Researcher: The target is a cadherin-like domain-containing protein from Polynucleobacter sp. 30F-ANTBAC, possibly just one domain of it: VDPDDVNTVTEDTTLTVAANTGLLLNATDPEGNPLTITGYTIAGISGTQAVGSPVTIPNVGALRINADGSYSFVPVANYTGAIPVVTYVISDGQGGTDTSTLTLTM

The starting design is a 93-residue minibinder: SKKFMNRLLQALLKTGQELEEALKKYKKSKKEIEKEVKDFKNEVFDNILEFAEYLKNNPDLEDEELEKKVEKILKKIEKKLEKIKKKIEKLPQ

Modelled complex:
């Protein structure tokens, strides 16, 4: 089970979150299998986004989420609006999956 | 100073758009070239993150110094983008 994640972005500042404090920090597998993120969607952008590759969110910024739960977000200059909610998929490597959200607030 | 980050973000956007357009002209099994595209997009993004850290650690730099650094980054990105686009265009049908 993984709680939804929230973080704060300062205007004009890159946010980088390391794996040990990232999206998988409080995610648990009852069987103790290693967990990874296998993909994610961004509200308002079609398609599933690949982990480990950056995606540009038009007029908002660029985001990269990695399989180990680390991520980085680079805002467009002077942007203070809403950042689309990200829905990501967690896998236990054994066919078990769960979804959770990342909400970044300016 | 904030205009420099936007220029780099635009370079990332351009990179993604142009390479995806090139790949849509699908010509053969794409596994190796798709990895090269992914690696390059990550290289551009990493340069942006590195530049952001550089700005944080050097708050007093003049715009002239920052412009020189950004121009070098953008030049390298554009050169490699054109190389990869040409490689994709040469893939067989």

How does it sit?

Modeller: Every structure and change in binding here is a prediction, with no measurement behind it. The binder lays two helices against the target's strands and loops. On helix 1, K2 forms a salt bridge with target D12, N6 meets target A77, and L9, L12 and L13 cover target V74, V76, P54 and T56. On helix 2, F45 lies across the strands, with I48 and L49 nearby, while K41, N42 and D46 engage target G52, P54 and R64.

Researcher: That design is our reference until a variant improves on it. Take V44F, F45Y and A52Y, on helix 2. V44 has no stable contact, F45 rests on target P54, A62, R64, S72 and V74, and A52 grazes target T14. Is the set expected to enhance or reduce affinity?

Modeller: Neither, so the reference stays. Y45 keeps the ring's contacts and adds hydrogen bonds to target S72, Y52 reaches target T13 and T14, and F44 makes no lasting contact. Binder L12 loses target P54. Tyrosine seems tolerated at 45, but the added contacts bring no net predicted gain.

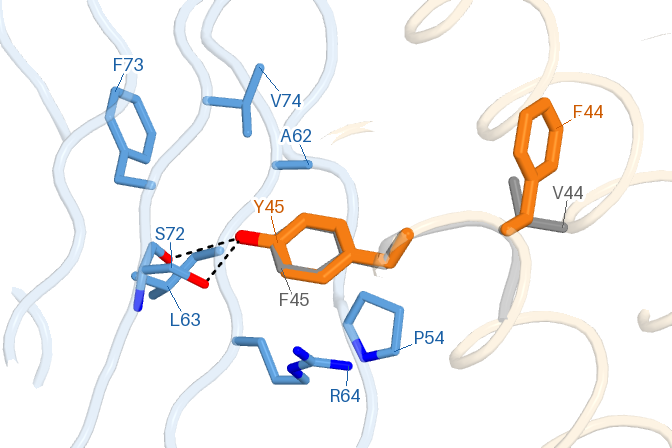
F45Y and V44F near target P54, A62, R64, S72 and V74, with old side chains gray, new ones orange and target residues blue. Dashes in these pictures mark polar contacts in a single prediction; a bond that most other predictions lack is treated as absent in the text.

Researcher: On helix 1, L12 touches target P54 and L13 touches target T56. I'm curious whether L12R with L13D leaves the target bound more firmly.

Modeller: No, far less firmly in the prediction, and the binder has no reliable placement. Two charges replacing nonpolar packing probably make this patch costly to bury, though either mutation could be responsible.

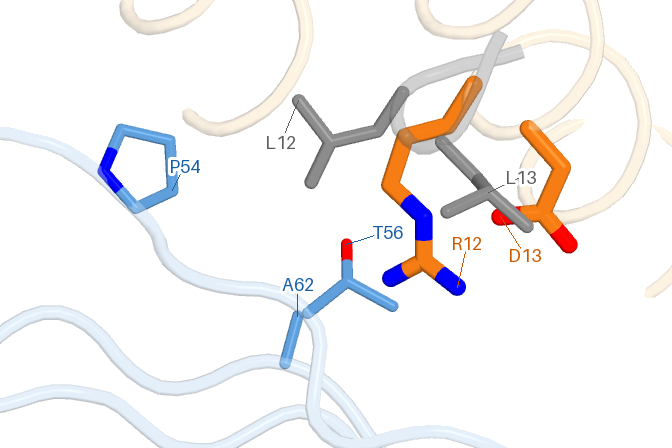
L12R and L13D with target P54, T56 and A62.

Researcher: Does F45E alone, replacing the ring that spans target P54 to V74, enhance binding?

Modeller: No, it sharply reduces predicted binding, leaving no trustworthy pose. Glutamate could in principle pair with target R64, but the site is largely nonpolar and likely needs the ring's broad surface.

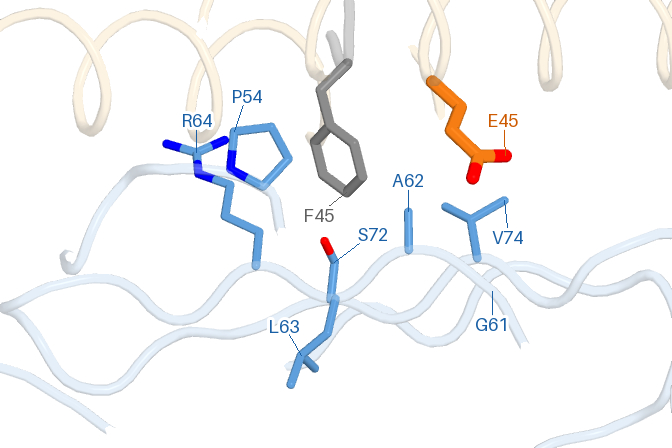
F45E with target P54, A62, R64, S72 and V74.

Researcher: M5, on helix 1, only brushes target T14 and V74. Is M5L a neutral change?

Modeller: Yes, it is predicted to be about neutral and is not kept. L5 holds no persistent contact, which suggests a peripheral position.

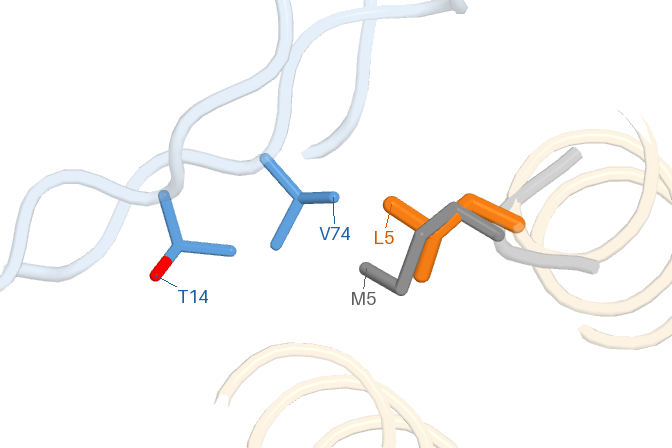
M5L with target T14 and V74.

Researcher: On helix 2, D46 forms a salt bridge with target R64 and L49 lies against target S72. What is expected of D46G with L49N?

Modeller: A large drop in affinity, with no dependable pose. Glycine removes the charge and tends to loosen helices, while asparagine makes a nonpolar contact polar. Either or both may matter.

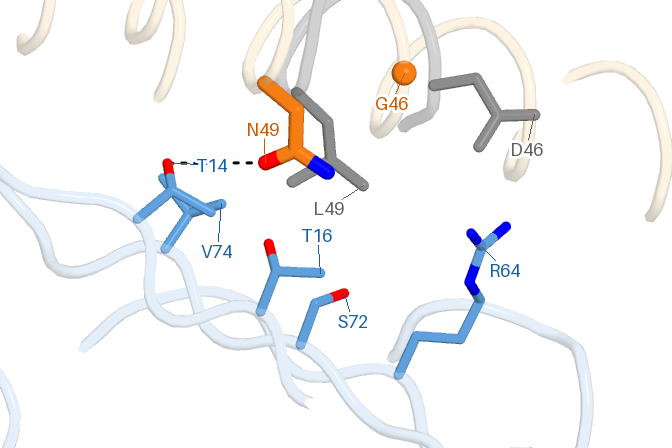
L49N and D46G with target T14, T16, R64, S72 and V74.

Researcher: Now N6D, L13Y and K38L. N6 touches target A77 and hydrogen-bonds to its backbone, L13 meets target T56, and K38, on helix 2, skims target V51, G52 and S53. Is the target held more firmly?

Modeller: Yes, more firmly by prediction, and this becomes the reference. D6 and Y13 keep their predecessors' contacts. L38 settles against target S53, and binder K41 gains a hydrogen bond to that serine. A closer fit along this loop may help, but no single mutation can be credited.

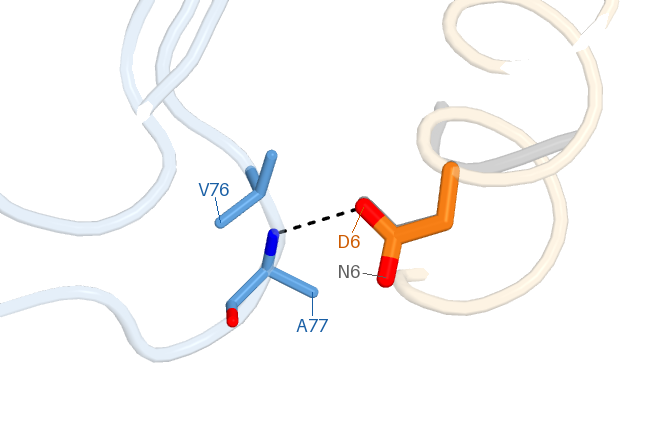
N6D with target V76 and A77.

Researcher: Y13 now touches target T56, K41 engages target S53 and P54, and D46 pairs with target R64. Does the Y13N, K41A, D46Y variant enhance binding?

Modeller: No, predicted binding falls steeply and the pose becomes uncertain. The mutations remove a ring, a long hydrogen-bonding side chain and a charge partner, so several supports probably go at once.

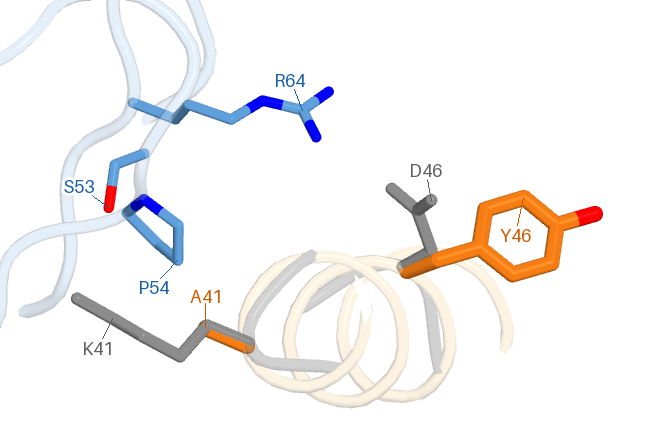
K41A and D46Y with target S53, P54 and R64.

Researcher: In the reference, K2 on helix 1 rests against target D12. Is K2Y neutral?

Modeller: No, it is predicted to be beneficial, and it joins the reference. Y2 contacts target D12, T13, P75 and A77 and hydrogen-bonds to the backbone of P75. Binder A52 also settles onto target T14. Tyrosine seems to suit this spot by combining a broad ring with a hydrogen-bonding tip.

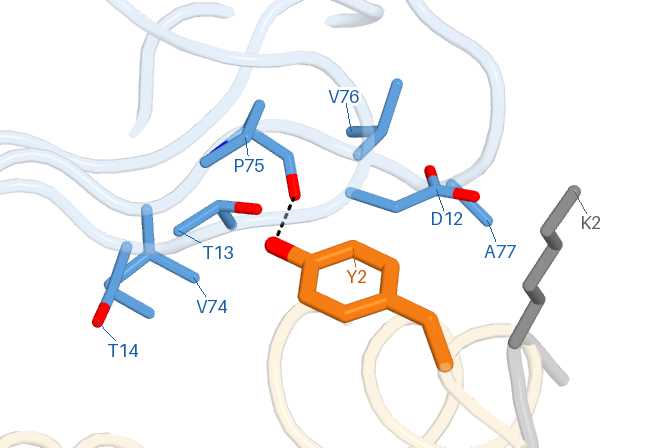
K2Y with target D12, T13, P75 and A77.

Researcher: With Y2 making those contacts and Y13 on target T56, are Y2T and Y13L together expected to enhance or reduce affinity?

Modeller: Expected to reduce it. L13 still meets target T56. T2 keeps target D12 and A77 but loses T13 and P75, hydrogen bond included, and binder A52 leaves target T14. Threonine's shorter reach is a plausible cause, though position 13 may contribute.

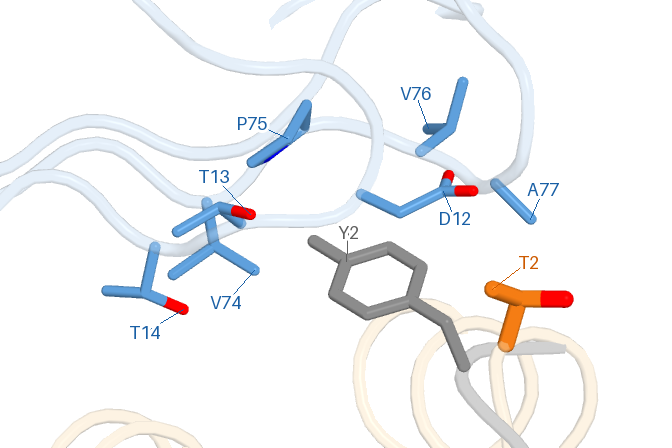
Y2T with target D12, T13, P75 and A77.

Researcher: What about Y2D with L12F, replacing the tyrosine on target P75 and the leucine on target P54? Is the hold any firmer?

Modeller: No, it is modelled as much weaker. F12 spreads over target P54, T56 and A62, but D2 puts a negative charge beside target D12. Binder D6 loses its hydrogen bond to target A77, and binder K41 loses target S53 and P54. Repulsion may shift the binder, or the bulkier F12 may displace its neighbours.

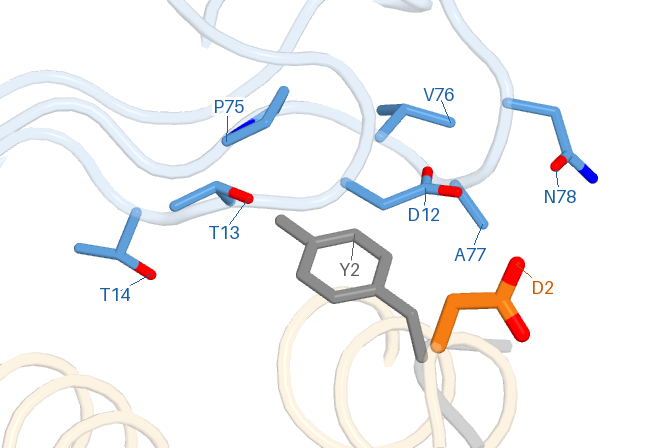
Y2D with target D12, T13, P75 and A77.

Researcher: D6 touches target A77 and bonds to its backbone, while K27, on helix 2, has no regular target contact. Does the D6N, K27P variant enhance binding?

Modeller: Yes, it enhances predicted binding and becomes the reference. N6, the starting residue restored, makes the same contacts as D6, and P27 stays off the target. The contacts don't explain the gain.

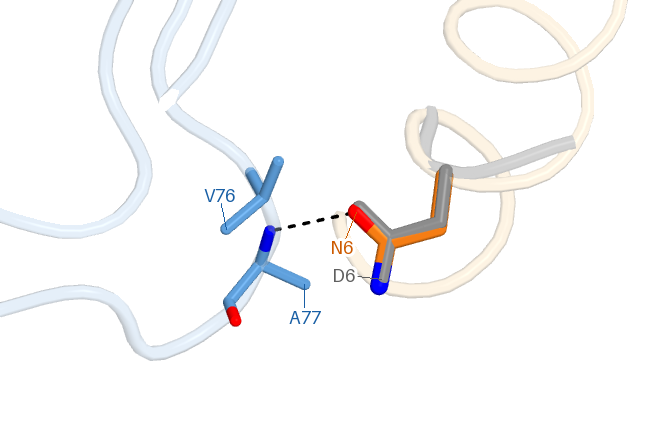
D6N with target V76 and A77.

Researcher: F45 still covers target P54, A62, R64, S72 and V74. Is F45V neutral?

Modeller: No, it is predicted to be highly detrimental. V45 reaches only target P54 and R64. Binder L12 also loses target P54, and binder K41 its hydrogen bond to target S53. Being nonpolar is apparently not enough: the side chain must span the site.

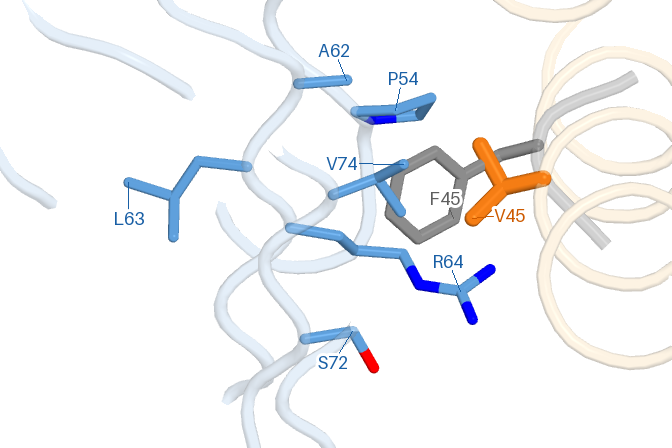
F45V with target P54, A62, R64, S72 and V74.

Researcher: In this reference, Y2 touches target D12, P75 and A77 and keeps its bond to the P75 backbone. Which way is Y2A expected to move affinity?

Modeller: Downward. A2 only grazes target A77 and N78, and binder A52 comes off target T14. This lone mutation supports the inference that tyrosine steadies that end of the interface.

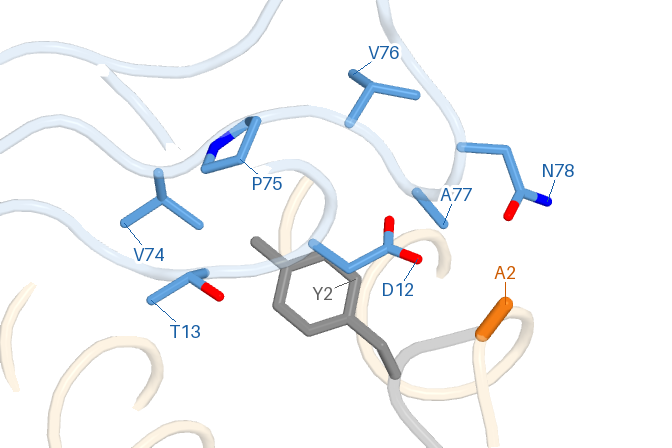
Y2A with target D12, P75, A77 and N78.

Researcher: L9, on helix 1, lies on target V74 and V76, and F45 shares V74. Would L9V with F45Q hold the target more firmly?

Modeller: No, far less firmly according to the prediction, which finds no convincing pose. Losing the ring could be enough, given F45E and F45V, so the effect of shortening L9 is unknown.

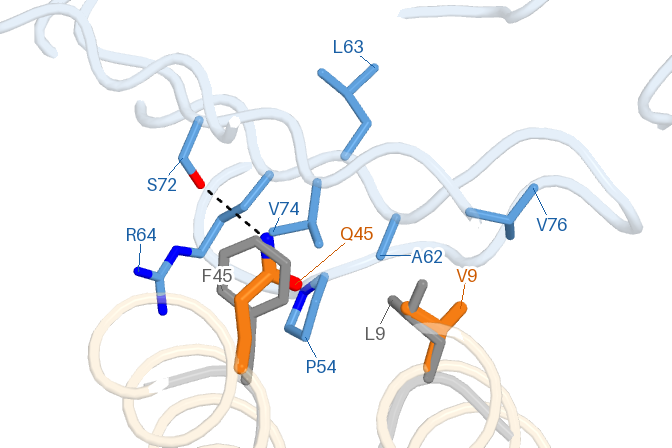
F45Q and L9V with target P54, A62, R64, V74 and V76.

Researcher: Y2 reaches target D12, P75 and A77, and N42, on helix 2, hydrogen-bonds to target R64 and the G52 backbone. Does Y2M with N42D enhance binding?

Modeller: No, it greatly reduces predicted binding. M2 keeps target D12 and A77 but loses P75. D42 gains a salt bridge with target R64 but gives up G52, probably because aspartate lacks asparagine's hydrogen-bond donor. Binder L38 loses target S53, K41 its bond to that serine, and A52 its contact with target T14. Both ends seem to loosen despite the new charge pair.

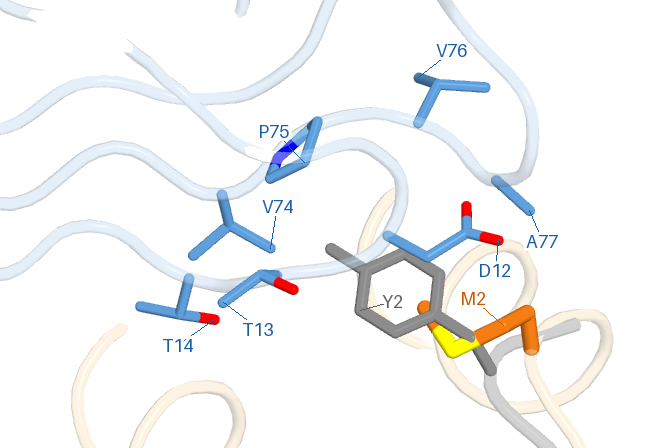
Y2M with target D12, P75 and A77.

Researcher: Take Y2A, N42D and L49E, where the old residues engage target D12, P75 and A77, then G52 and R64, then S72. Is that combination neutral?

Modeller: No, it is computed to be severely detrimental, without a credible pose. Y2A already costs predicted binding by itself, and the two new acids probably add to the loss, though their shares can't be separated.

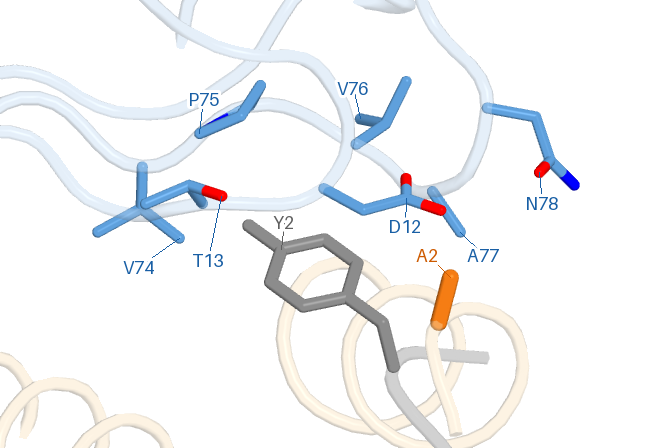
Y2A with target D12, P75 and A77, the variant overlaid on the earlier design's pose.

Researcher: Which design comes out best overall?

Modeller: The current reference, which differs from the start by K2Y, L13Y, K27P and K38L. It is predicted to bind far better, with a confidently modelled interface. Its sequence is: SYKFMNRLLQALYKTGQELEEALKKYPKSKKEIEKEVLDFKNEVFDNILEFAEYLKNNPDLEDEELEKKVEKILKKIEKKLEKIKKKIEKLPQ

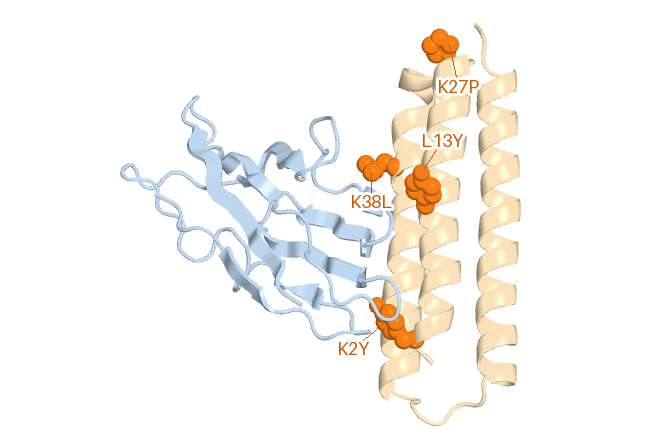
The whole final complex, with the target pale blue, the binder pale orange and side chains that differ from the start as orange spheres.

Researcher: So what does this target want from a binder?

Modeller: The predictions favor an aromatic ring at binder position 45, spanning target P54, A62, R64, S72 and V74. Phenylalanine serves, and tyrosine appears tolerated. They also favor tyrosine at 2, reaching the backbone of target P75.

Around these, the favored design has nonpolar packing from L9, L12, Y13, L38, I48, L49 and A52. Its polar links run from N6 to target A77, K41 to target S53, N42 to target G52 and R64, and D46 to target R64. These positions were changed only in combination, if at all, so their individual weight is less certain.

The predictions argue against small or nonaromatic side chains at 45, giving up the tyrosine at 2, and probably an acid beside target D12 or charges in place of the packing leucines. An extra hydrogen bond or salt bridge is no guarantee of better predicted binding when existing contacts are lost with it.